Side-chain swaps in a minibinder against an SCP2 domain-containing protein

The starting design is a helical minibinder of 65 residues that rests its first and third helices against an SCP2 domain-containing protein from Myxococcota. Every structure here is predicted, and each verdict on binding is computed from those models rather than measured.

Target sequence: MSDALPVYWTPGFTDVFIDALSKDPAFQKASRSLEQTIVLRCLDTPRGTDVLVAYQIDRGRVSCAEFAEEPAPSSLRDRPFDKATTLGRSTAPFDFWVKLDKGEVGVIDVITSPDYQLEGSKLKILRYIKAFTRMGDVAKELPKRYA

Starting design: NKKEIKEFIALHIEQLKDEGVSEKDLKYIRKNLEKIEKRAKSDEEFEKDFVEFMKEFKREAEKNQ

Folding the sequences together gives this model.
């Protein structure tokens, strides 16, 4: 095996990430009142796929409710947003997610970029910005490969 | 609810500060978001105007660099 590091936007990375989040004291504190599902979608990965991950957050604990990967462009892009069960859903191309992970773009870019789609109540989502920022920071700190 | 919107503004400003946005720009953004909060008739109206303001801010910042 040529590489022991998990690849960004794969099940291997997702498993390491949810374990790290569930053990992170800053994330536990920031998410203490958060009992919600969030959905993240990554379009056009280097594998020629789209990926959807549904994270269930239960006051500091994180689990993966769904990991789906399909050849791009996929039916994952056409799934309806379930506002009854989902706090928010974010969709962006792989390249945008990589820029976020590297710190090359920030919250202004998330709000303003045509490449980034945020569905759900912005007020409710951004009220938990410390939790989601810490989630991003944990992801940044994890060893990974982008391709 | 106005309390939630005011908390949102404070959290957004704090995040921008952590990302290195200048104090001059933070004051400008806060002032405008407070105006948007005062005139908004609903959470949805605030959210729409918030996004449009942040788009305008980014566009002007890029033009002046």
């Amino acid at each position: 095996m040529s590489d022991a590091l998990p690849v960004y936007w794969t099940p291997g990375f997702t498993d390491v990430f949810i374990d790290a989040l569930s053990k992170d004291p800053a994330f536990q504190k920031a998410s203490r009142s958060l009992e919600q599902t969030i959905v993240l979608r990554c379009l056009d990965t280097p594998r020629g796929t789209d990926v959807l991950v549904a994270y269930q957050i239960d006051r500091g604990r994180v689990s993966c409710a769904e990991f789906a990967e399909e050849p791009a462009p996929s039916s994952l892009r056409d799934r309806p947003f379930d506002k009854a069960t989902t706090l928010g859903r974010s969709t962006a191309p792989f390249d945008f997610w990589v820029k976020l992970d590297k710190g090359e773009v920030g919250v202004i870019d998330v709000i303003t970029s045509p490449d980034y789609q945020l569905e759900g109540s912005k007020l409710k989502i951004l009220r938990y910005i410390k939790a989601f920022t810490r989630m991003g920071d944990v992801a940044k700190e994890l060893p990974k490969r982008y391709a | 609810n106005k309390k939630e919107i005011k908390e949102f503004i404070a959290l957004h400003i704090e995040q921008l500060k952590d990302e290195g946005v200048s104090e001059k720009d933070l004051k400008y953004i806060r002032k405008n978001l407070e105006k948007i909060e005062k005139r908004a008739k609903s959470d949805e109206e605030f959210e729409k105007d918030f996004v449009e303001f942040m788009k305008e801010f980014k566009r002007e910042a890029e033009k002046n660099q």

On binder helix 1, Ile5 and Phe8 meet the target's Leu123, while Glu7 and Glu14 form salt bridges to its Arg127 and Lys130. The binder's Gln15 and Glu19 hydrogen-bond to target Thr133 and the backbone of Val107, respectively. Helix 3 runs from the target's Leu123 across its Leu126, Ile111 and Ile108, with binder Lys58 pairing with target Asp109. Each trial alters the running best, initially this design.

Trial 1 combines E7F, Q15F and F57L, and predicted affinity falls sharply. The swaps remove polar partners for the target's Arg127 and Thr133 and shrink a side chain beside its Ile108. No reliable binding arrangement emerges, and the blame cannot be divided.

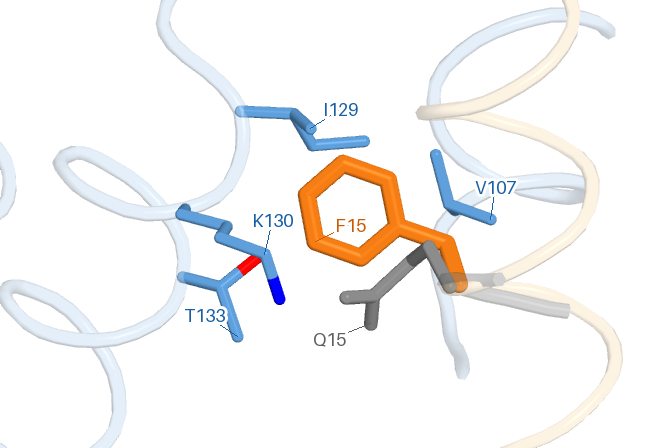
Q15F, overlaid on the earlier pose near target Val107, Ile129, Lys130 and Thr133, with the old side chain gray, the new one orange and target residues blue. The close-ups each come from a single predicted structure, whose polar contacts are dashed; a bond that most other predictions lack is treated as absent in the text.

Trial 2, L11I in helix 1, is predicted to be strongly deleterious. Leucine lies against target Arg127, whereas isoleucine meets Ile129, and binder Glu7 loses its salt bridge to Arg127. The two side chains are equal in size, so branching nearer the backbone probably spoils the fit.

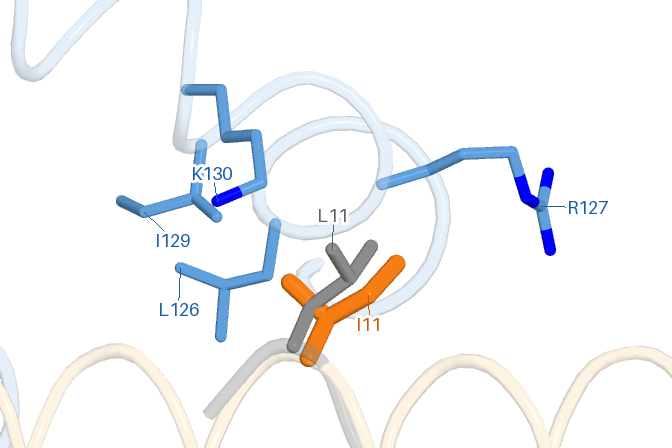
L11I beside target Leu126, Arg127, Ile129 and Lys130.

In trial 3, E19L is predicted to weaken binding greatly. The model can no longer place the binder with confidence. Leucine's side chain cannot accept the hydrogen bond that glutamate takes from the target's Val107 backbone, which may anchor this end of helix 1.

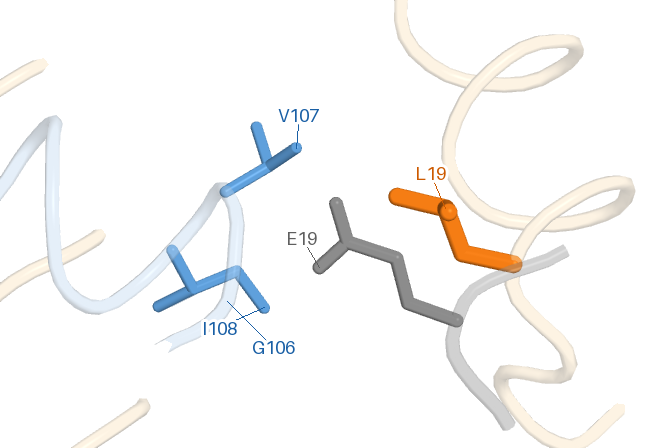
E19L beside target Gly106, Val107 and Ile108.

Trial 4 makes E37A, D43E and F57Y, and scores above the starting design. Position 37, in helix 2, has no lasting contact with the target before or after. In helix 3, Glu43 and Tyr57 touch target Leu123 and Ile108, as their predecessors do. Binder Glu7 even loses its salt bridge, so the contacts do not explain the gain. All three swaps enter the running best.

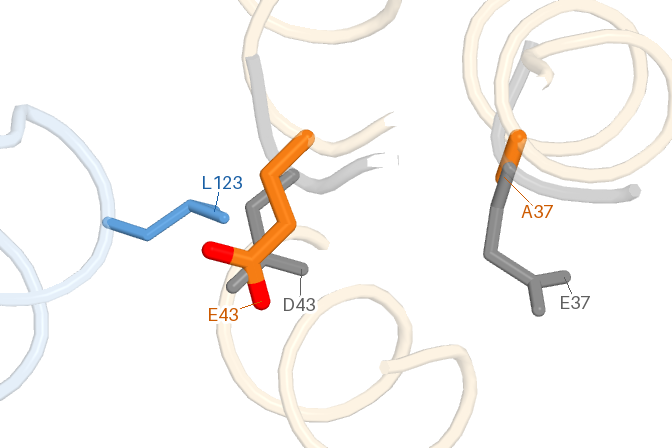
D43E and E37A, with target Leu123.

With M54I in trial 5, predicted affinity drops steeply. This helix 3 position keeps the target's Ile108 and Ile111 and adds Thr112, but across the interface binder Glu14 parts from target Lys130. A rigid, branched side chain may seat the binder differently from flexible methionine, at a cost that extra contacts do not repay.

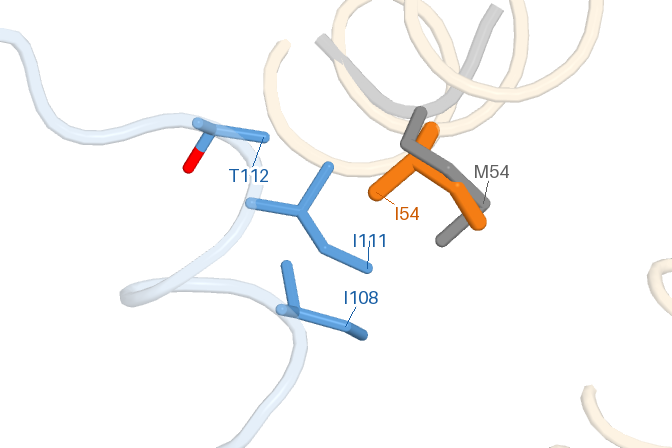
M54I against target Ile108, Ile111 and Thr112.

Trial 6, E19V, scores below the running best. Valine still touches target Val107 but gives up Gly106 and the backbone hydrogen bond, and the binder's Glu14 salt bridge also disappears. Nonpolar contact seems a poor substitute for that hydrogen bond.

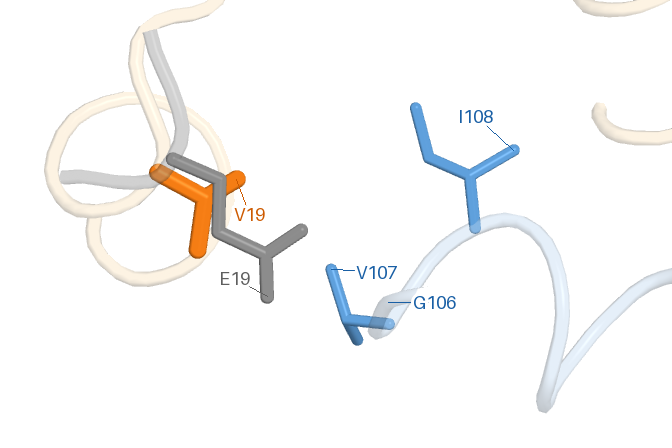
E19V near target Gly106, Val107 and Ile108.

Trial 7 joins E14Q, E19I and V51T, a set predicted to be highly deleterious. Uncharged Gln14 lets go of target Lys130, and Ile19 contacts target Val107 and Ile108 without a hydrogen bond. Position 51 only grazes the target with either side chain. The lost polar links are plausible causes, though neither is isolated here.

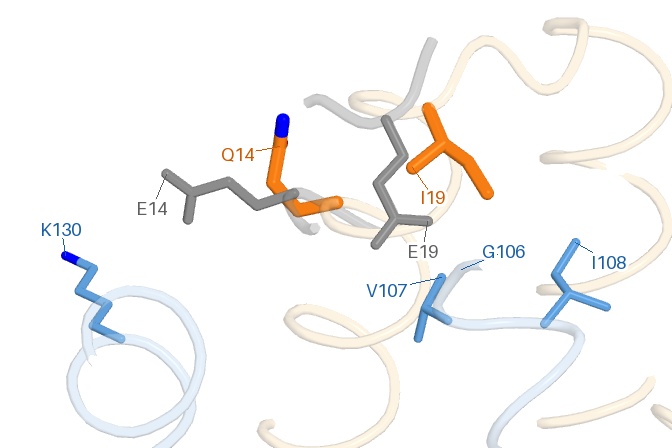
E19I and E14Q, with target Gly106, Val107, Ile108 and Lys130.

Predicted affinity falls a long way in trial 8, with L16Q. The helix 1 side chain remains against target Ile108, but binder Gln15 loses its hydrogen bond to target Thr133. A polar amide is probably ill suited to a hydrocarbon neighbour that offers it no bonding partner.

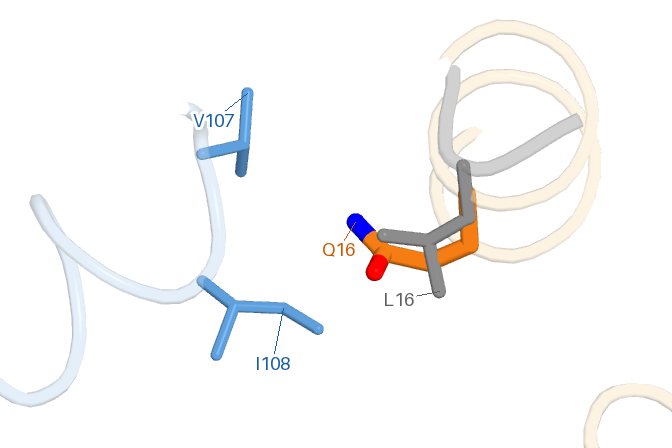
L16Q next to target Val107 and Ile108.

Trial 9 pairs F50T with Y57F and scores far below the running best. Thr50 loses the phenyl ring's contact with target Ile111, and Phe57 only brushes target Ile108. Helix 3 appears to cover the hydrophobic surface less well, and the return of binder Glu7's salt bridge does not compensate.

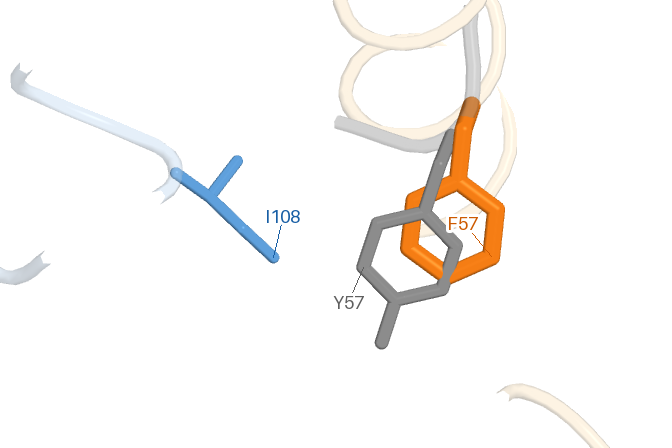
Y57F beside target Ile108.

In trial 10, H12F is predicted to strengthen binding. Histidine at this helix 1 position scarcely reaches the target's Val107 and Ile111, while phenylalanine settles against both, and binder Gln15 regains close packing with target Thr133. The larger, nonpolar ring likely fills space over these aliphatic side chains. The swap is carried forward.

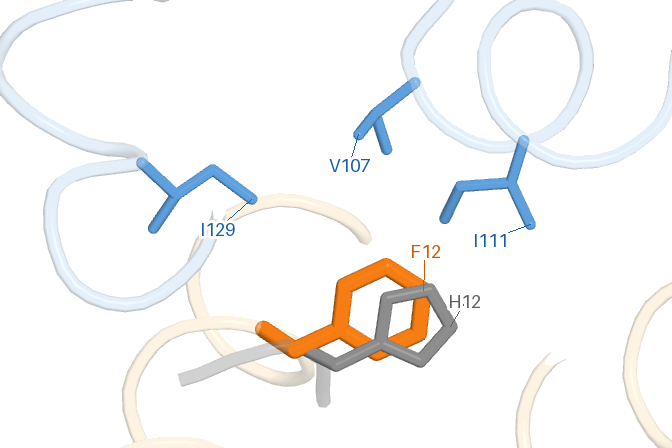
H12F among target Val107, Ile111 and Ile129.

Trial 11 introduces F8A and K63A, and predicted affinity rises. Ala8 gives up most of the contact with target Leu123 and Leu126, but binder Phe12 now reaches Leu126, and binder Lys58 meets target Thr112. Position 63 holds no steady contact in either form. Removing one ring may give Phe12, a helical turn away, room to settle, although neither swap is tested alone. Both are kept.

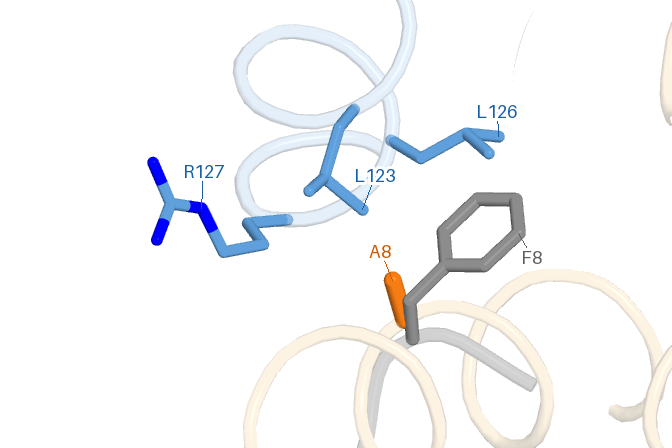
F8A facing target Leu123, Leu126 and Arg127.

E19Y, in trial 12, is predicted to be deleterious. Tyrosine leaves the target's Gly106 and Val107 to lie against Thr133 and hydrogen-bond to Asp137. Binder Phe12 and Gln15 also lose touch with Val107. A hydrogen bond elsewhere apparently cannot replace the one to the backbone.

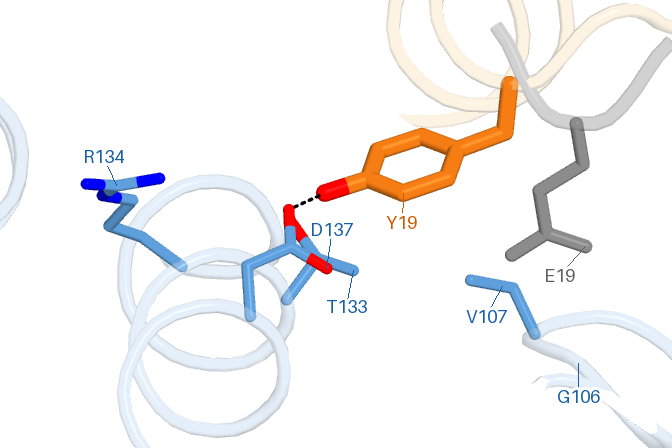
E19Y with target Gly106, Val107, Thr133, Arg134 and Asp137.

Trial 13, I5M, leaves predicted affinity about level. Both side chains rest on target Leu123, suggesting that this spot early in helix 1 accepts more than one hydrophobic shape. The running best retains Ile5.

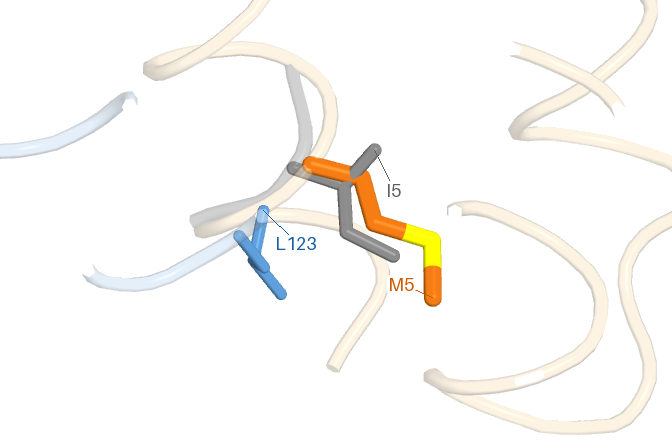
I5M against target Leu123.

Trial 14 repeats I5M alongside E43D and is predicted to be neutral. Both positions stay in contact with target Leu123. Since restoring aspartate makes little difference here, the gain in trial 4 may owe more to its other swaps. Neither change is adopted.

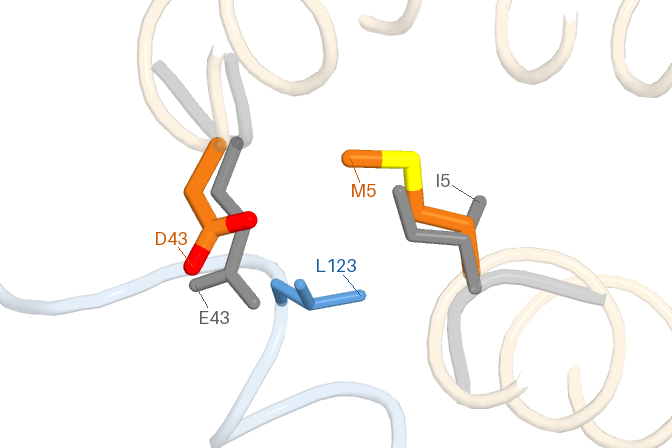
I5M and E43D around target Leu123.

Together, A8L, L16R and F46H in trial 15 are predicted to weaken binding severely. The complex is too uncertain for new contacts to be read. A charge beside target Ile108, a more polar ring beside its Leu123 and renewed bulk at binder position 8 could each contribute.

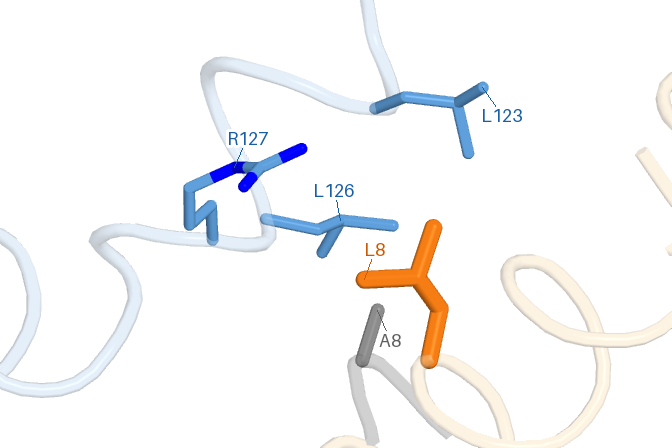
A8L near target Leu123, Leu126 and Arg127.

Trial 16, K55M in helix 3, scores on a par with the running best and is not kept. Methionine lies against target Thr112 just as lysine does, so this contact probably depends on the side chain's nonpolar stretch more than its charge.

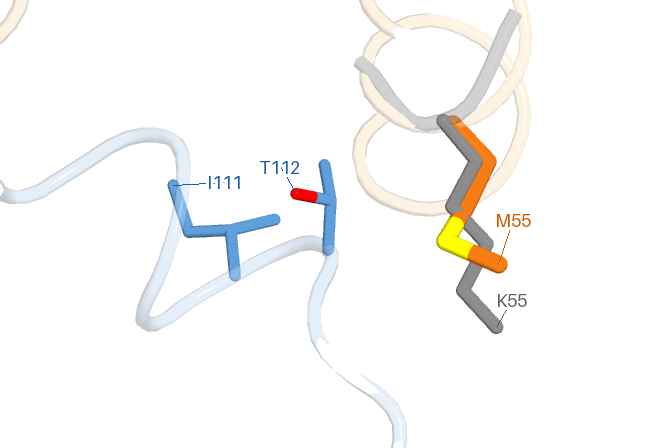
K55M beside target Ile111 and Thr112.

In trial 17, L11F, F50L and M54V lower predicted affinity. Phe11 keeps target Arg127 but loses Lys130, Leu50 hardly reaches target Ile111 and Leu126, and Val54 adds target Thr112, as isoleucine does in trial 5. The result agrees with earlier losses involving these positions, without showing which matters most.

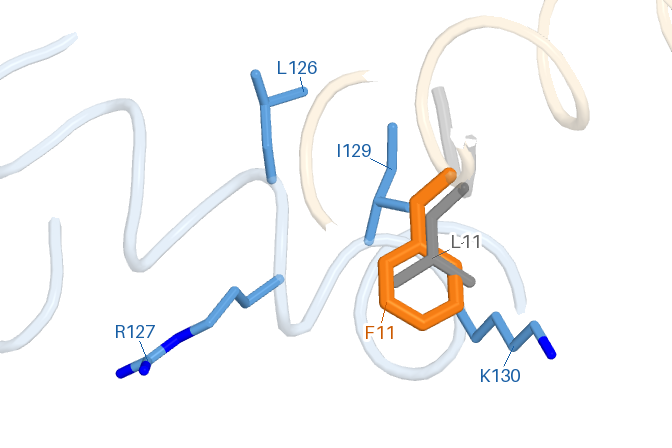
L11F among target Leu126, Arg127, Ile129 and Lys130.

Trial 18 brings L16V, V21Y and E47L, with predicted affinity essentially unchanged. Val16 stays on target Ile108, where Tyr21 joins it from a binder loop. Leu47 still touches the target's Lys122 and Leu123 but forfeits the hydrogen bonds to their backbone and to Ser121. Those bonds may be dispensable, or gains such as binder Glu7's restored salt bridge may offset them. The running best stands.

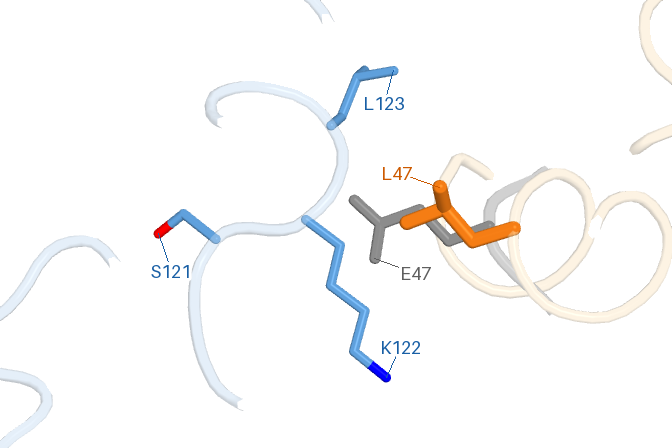
E47L against target Ser121, Lys122 and Leu123.

The best design overall comes from trial 11 and carries F8A, H12F, E37A, D43E, F57Y and K63A. Its interface is modelled with confidence, and its predicted affinity is far above that of the start.

Final design: NKKEIKEAIALFIEQLKDEGVSEKDLKYIRKNLEKIAKRAKSEEEFEKDFVEFMKEYKREAEANQ

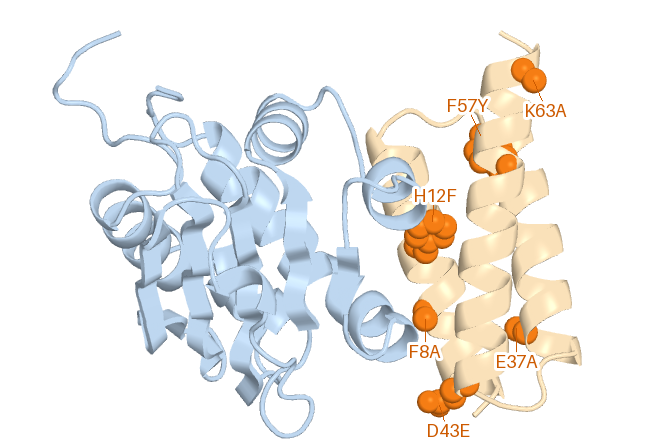
The final complex, with the target pale blue, the binder pale orange and side chains that differ from the start as orange spheres.

The predictions favor a binder that covers the target's Val107, Ile108, Ile111, Leu123 and Leu126 with well-fitted nonpolar side chains. On helix 1 that means phenylalanine at 12, a hydrophobic residue at 16 and probably a small one at 8, with leucine at 11 lying along target Arg127 and Lys130. On helix 3 it means flexible methionine at 54 and, on the evidence of combined swaps, phenylalanine at 50 and tyrosine at 57.

Around that core, the clearest polar preference is for binder Glu19, bonded to the target's Val107 backbone. The binder's Glu14 and Gln15 also look worth keeping for their links to target Lys130 and Thr133, while its positions 5, 43 and 55 tolerate the alternatives tried. The models argue against replacing Glu19 with a hydrophobic or aromatic residue, putting a polar group at 16, or branching close to the backbone at 11 or 54.